The starting design was a 116-residue nanobody, modelled with all three CDR loops lying against the strands of its target, a DUF1934 domain-containing protein from Lachnospiraceae.

Target sequence: MKVKMTMHTRQKYDGDLDSFVLEHSGVLMQRGEQFLLSYFQEGVHHGMKLYPTEGRLEIIRNWKEEEKLLYEGGVRWKVDYETEVGVLPLEFDTAEVDFRNVDFSRGQGEIRLYYTLFQFGQKVAETELSIAISPYSE

Starting design: EVKLVESGGGLVQPGGSLRLSCAASGSTFIIDLMGWYRQTPGKQRDLVADILSDGEIDYGDSVKGRFTISRDNTKNTVYLQMNSLKPEDTAVYYCYGLDAFEGDYWGQGTQVTVSS

All structures and outcomes here came from computation, not from measurement. Residues are numbered sequentially along each chain, without an antibody numbering scheme.

In the binder's CDR1, F29 rested on target F40, and D32 hydrogen-bonded to target S38, H45 and W63. The acidic CDR2 residues D50, D54 and E56 formed salt bridges to the target's R31 and K49, while CDR3 covered target V27, M29 and F40.

The first trial made the D58Y variant, which was predicted to bind less tightly than the starting design. Binder D58, in CDR2, had only grazed target R31. The tyrosine variant could not be placed reliably on the target, and so faint an original contact did not explain why.

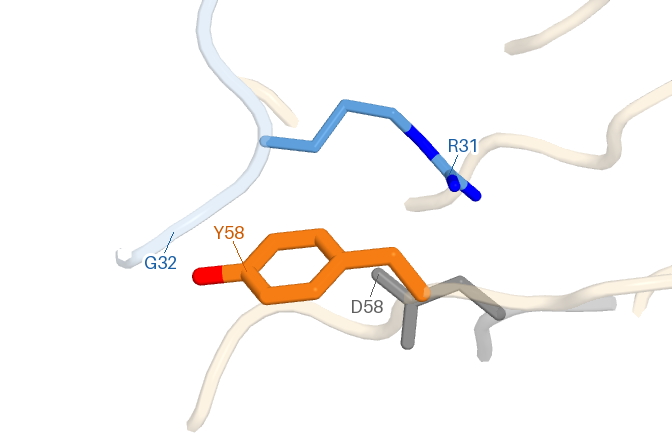
D58Y, with the old side chain in gray, the new one in orange, and target R31 and G32 in blue. Here and below, any dashes link polar atoms that lie close in one sampled model; the text follows the consensus of the predictions, so the two can differ.

Next came D99L, which badly hurt predicted binding. Binder D99, in CDR3, had scarcely reached target V27, yet its replacement left no dependable pose. The aspartate may have mattered more for the loop's shape than for direct contact.

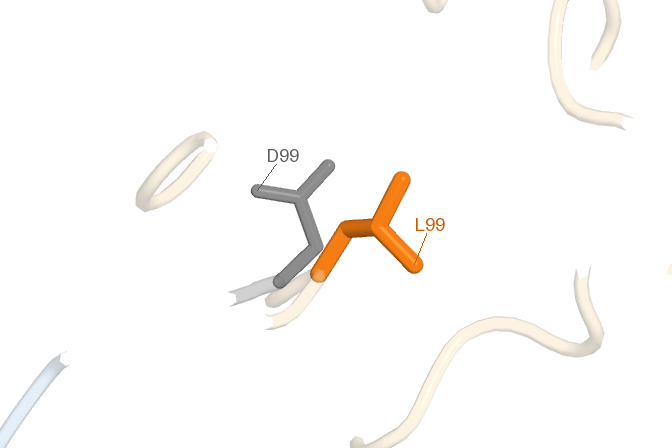
D99L, with no target residue near enough to be drawn.

Once F29L, L33E and S53G were introduced together, the design became a weaker binder in the model. The original side chains had lain against target F40, the M29 and R31 pair, and W63, respectively. No convincing complex emerged, and the loss could not be assigned to any one replacement.

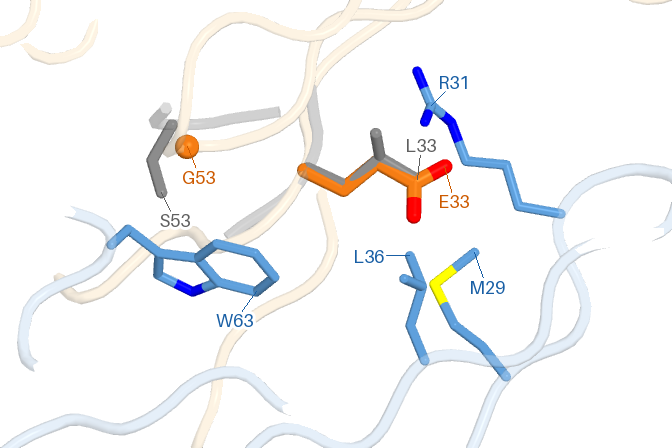
L33E and S53G laid onto the earlier pose, with target M29, R31, L36 and W63.

With D50E present, the binder's predicted hold loosened sharply. Binder D50 had made a salt bridge with target R31, and the variant had no reliable pose. Glutamate keeps the charge but adds a methylene group, suggesting that reach mattered at this site.

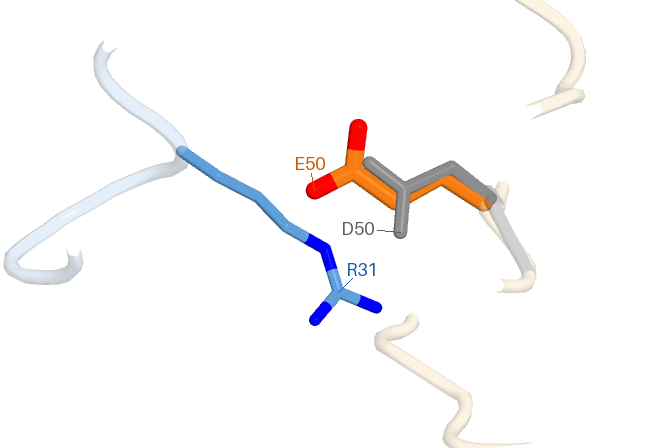
D50E laid onto the earlier pose, beside target R31.

The variant combining D32Y, E56F and L98S was predicted to bind far less tightly than the start, still the best design so far. It gave up the aspartate bonded to target S38, H45 and W63, the glutamate bridging target R31 and K49, and the leucine covering target V27 and M29. Any of these losses could have left it without a settled pose.

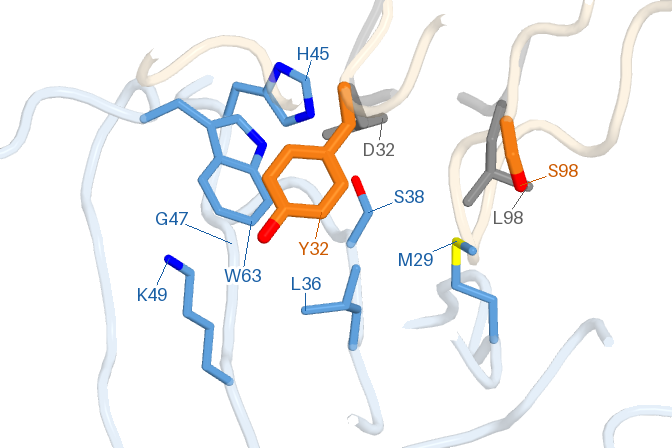
D32Y and L98S laid onto the earlier pose, near target M29, S38, H45 and W63.

The sixth trial, D58K, helped predicted binding and was carried forward. The binder's lysine lay against target R31, which aspartate had only brushed. Both partners are positively charged, so packing along the lysine's hydrocarbon stem seemed a likelier benefit than electrostatics, although the earlier tyrosine showed that size alone was not enough.

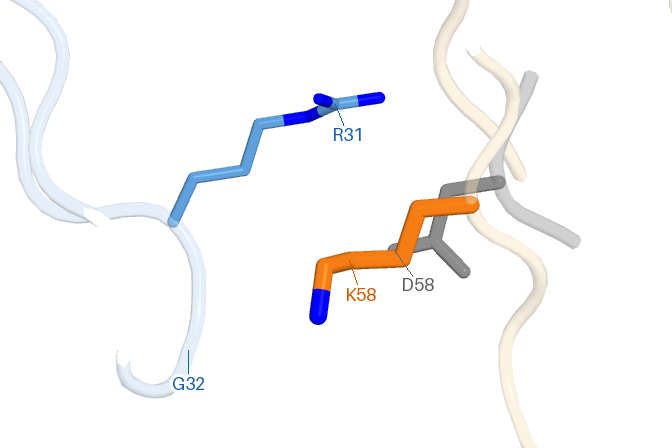
D58K beside target R31 and G32.

Once S53F was added to that design, it became a weaker binder by prediction. The phenylalanine kept serine's contact with target W63 and reached target I60, and binder I30 also met W63. However, binder D32 lost its hydrogen bond to W63, and L52 and D54 lost their packing against it. The new ring apparently cost its neighbours more than it contributed.

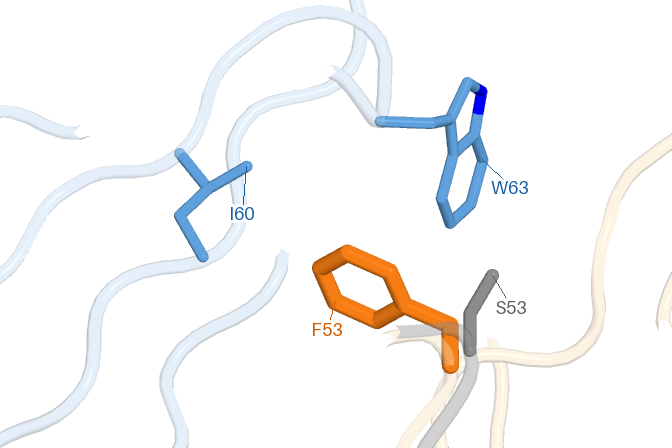
S53F beside target I60 and W63.

With D54F in place, the modelled grip loosened greatly. Binder D54 had paired with target K49 and leaned on W63, despite the like charge of target E65 nearby. The variant could not be positioned with confidence, suggesting that the salt bridge outweighed that repulsion.

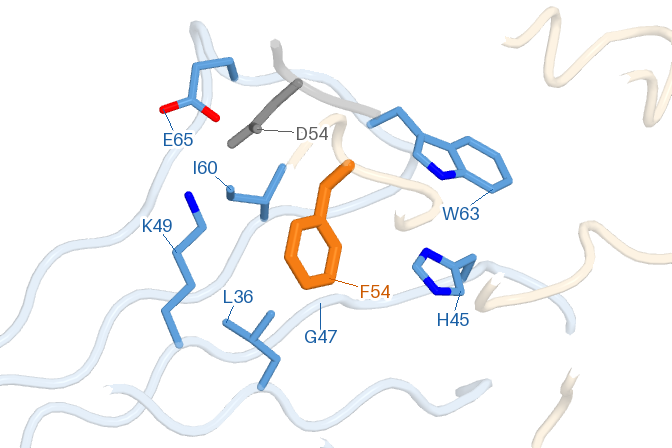
D54F among target K49, I60, W63 and E65.

The variant carrying L33E, D54S and D99H was expected to bind much less tightly than the best design so far. It put a charge where leucine had met target M29, removed the bridge to target K49, and altered a glancing contact with target V27 and S38. No clear pose resulted, and the three effects could not be separated.

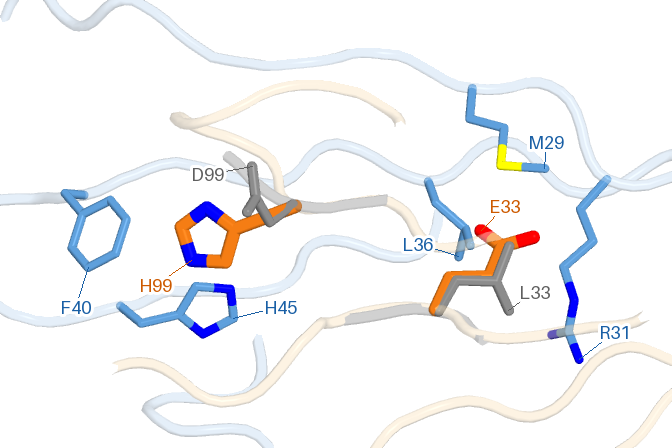
L33E and D99H laid onto the earlier pose, near target M29, R31, L36 and F40.

The tenth trial turned to K58Q, which hurt predicted binding. Glutamine rested against target R31 as the binder's lysine had, so the contacts did not explain the difference.

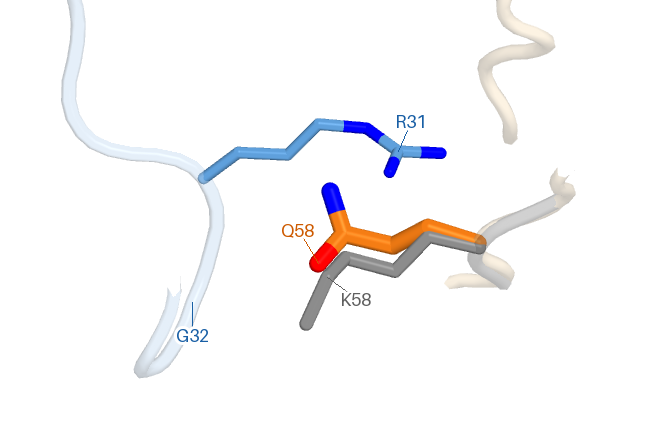
K58Q beside target R31 and G32.

Once S53F, K58Y and D104E were introduced together, the design became a tighter binder in the model, and all three were kept. Binder F53 stayed on target W63, Y58 spread across target R31 and G32, and I30 gained contact with target H45. Position 104 had no steady partner before or after. F53 and Y58 had each fared worse as single replacements, so their value appeared to depend on the surrounding sequence, and none of the three could be credited alone.

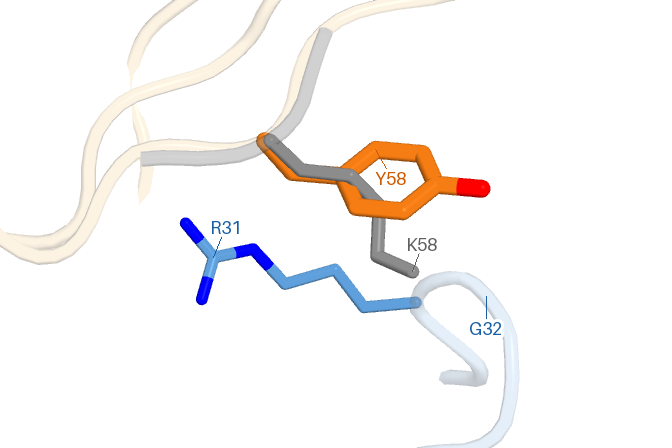
K58Y beside target R31 and G32.

With I30V, D32S and F53W present, the predicted hold was far looser than that of the new best design so far. Binder I30 had touched target H45 and N62, D32 had bonded to S38, H45 and W63, and F53 had rested on W63. Shortening two side chains while enlarging the third may have spoiled this cluster, but there was no trustworthy pose to show how.

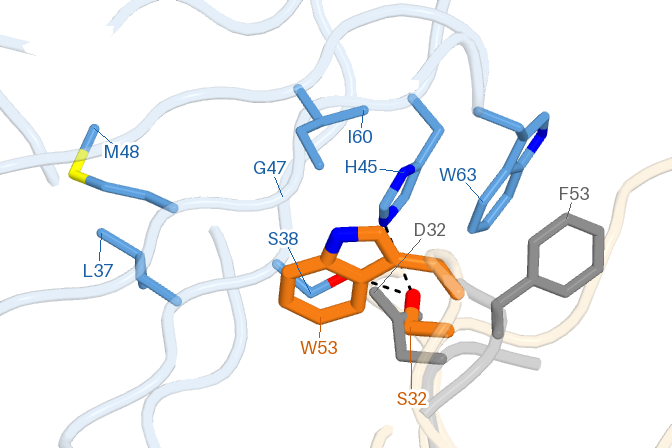
F53W and D32S among target S38, H45, I60 and W63.

The F29Y variant was predicted to bind far less tightly than the best design so far. Binder F29 had lain on target F40, whereas tyrosine found no lasting contact. Elsewhere, binder I30 moved from target H45 and N62 to W63, F53 reached target I60, and L52 left W63. The added hydroxyl was perhaps poorly accommodated at this nonpolar contact.

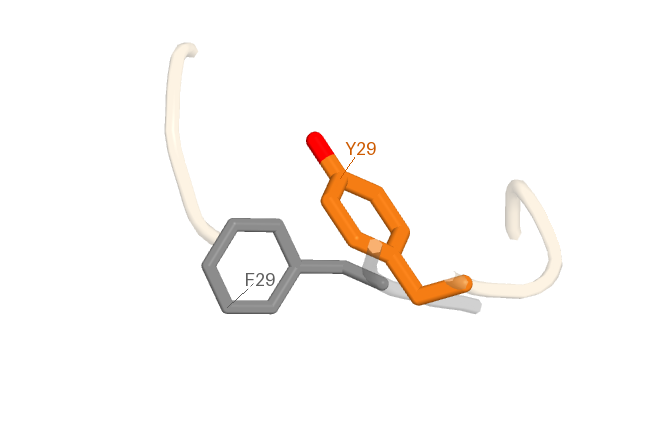
F29Y, with the old binder laid onto the new pose and no target residue near enough to be drawn.

The fourteenth trial revisited D50E, which again severely hurt predicted binding. Binder D50 had both packed and paired with target R31, and glutamate once more gave no reliable complex. The same result in two backgrounds strengthened the case for the shorter acid.

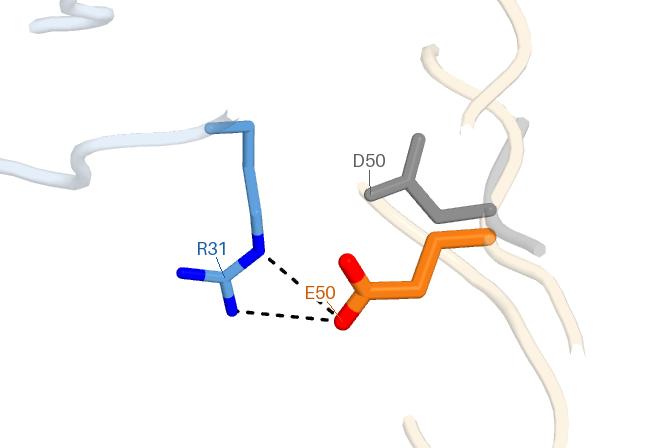
D50E beside target R31.

Once L33S was introduced, the design became a much tighter binder by prediction, and the replacement was kept. Serine retained leucine's contact with target M29 but not R31, while the binder's framework residue L47 came to rest on both. Binder I30 shifted from target H45 and N62 to W63, and E56 lost its hydrogen bond to target Q34. The smaller side chain plausibly let the framework settle closer.

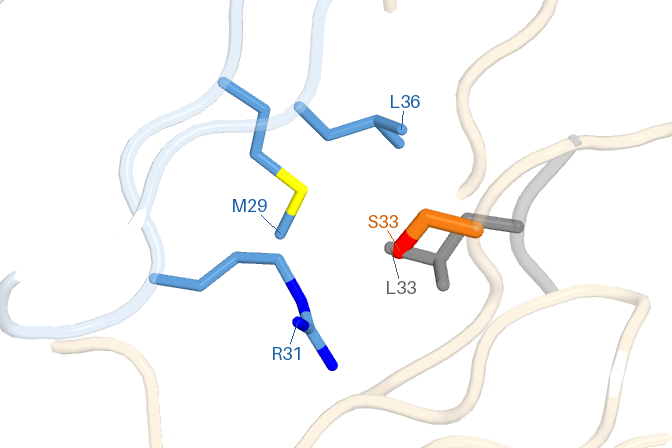
L33S among target M29, R31 and L36.

With I30R, Y96E and A100S added, the computed hold loosened drastically. Binder I30 had lain on target W63 and Y96 on target M29, while A100 had fitted against S38, Y39 and F40 with a backbone hydrogen bond to S38. All three contacts received more polar side chains, a plausible reason why no firm pose emerged, though none was tested alone.

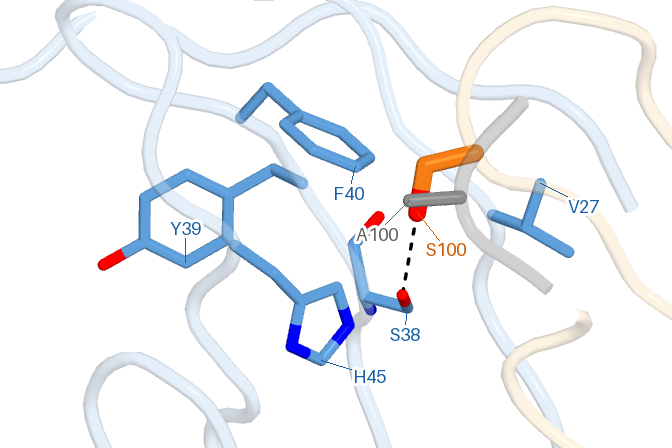
A100S among target V27, S38, Y39 and F40.

The D54T variant was predicted to bind far less tightly than the best design so far. Threonine is close to aspartate in size but cannot form its salt bridge with target K49, and the variant's placement was uncertain. Together with D54F, this pointed to a need for the negative charge.

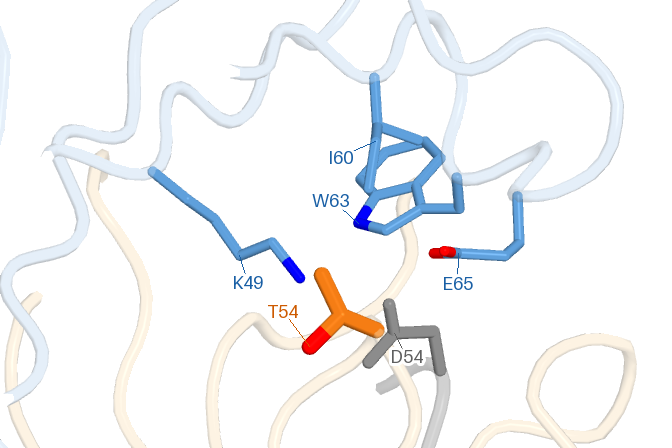
D54T among target K49, I60, W63 and E65.

The best design overall came from the fifteenth trial and differed from the start by L33S, S53F, D58Y and D104E. It was predicted to bind far more tightly than the starting design, with a confidently modelled interface.

Final design: EVKLVESGGGLVQPGGSLRLSCAASGSTFIIDSMGWYRQTPGKQRDLVADILFDGEIYYGDSVKGRFTISRDNTKNTVYLQMNSLKPEDTAVYYCYGLDAFEGEYWGQGTQVTVSS

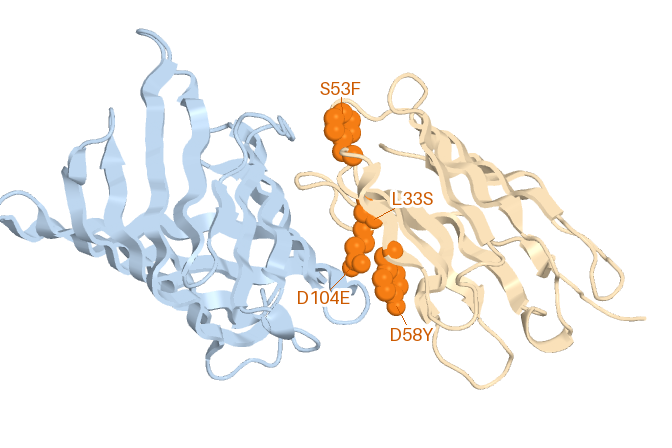
The final complex, with the target in pale blue, the binder in pale orange, and side chains that differ from the start as orange spheres.

Against this target, the predictions favored an acidic CDR2 facing target R31 and K49, with aspartates at binder positions 50 and 54 and E56 bridging both partners. They also favored keeping binder D32 bonded to target S38, H45 and W63, with I30, L52 and F53 around that tryptophan. Nonpolar packing came from binder F29 and A100 on target F40, and from L47, Y96 and L98 on target M29, where a small serine was preferred at binder position 33. F53 and Y58 were favored only in combination with each other and E104, which in the final model hydrogen-bonded to the backbone of target M1.

The predictions argued against lengthening binder D50, neutralizing D54, adding a hydroxyl to F29, or putting leucine at position 99, despite its sparse contacts. Replacing D32 or E56 and placing charges on the nonpolar contacts also fared poorly, although that evidence came only from combined replacements.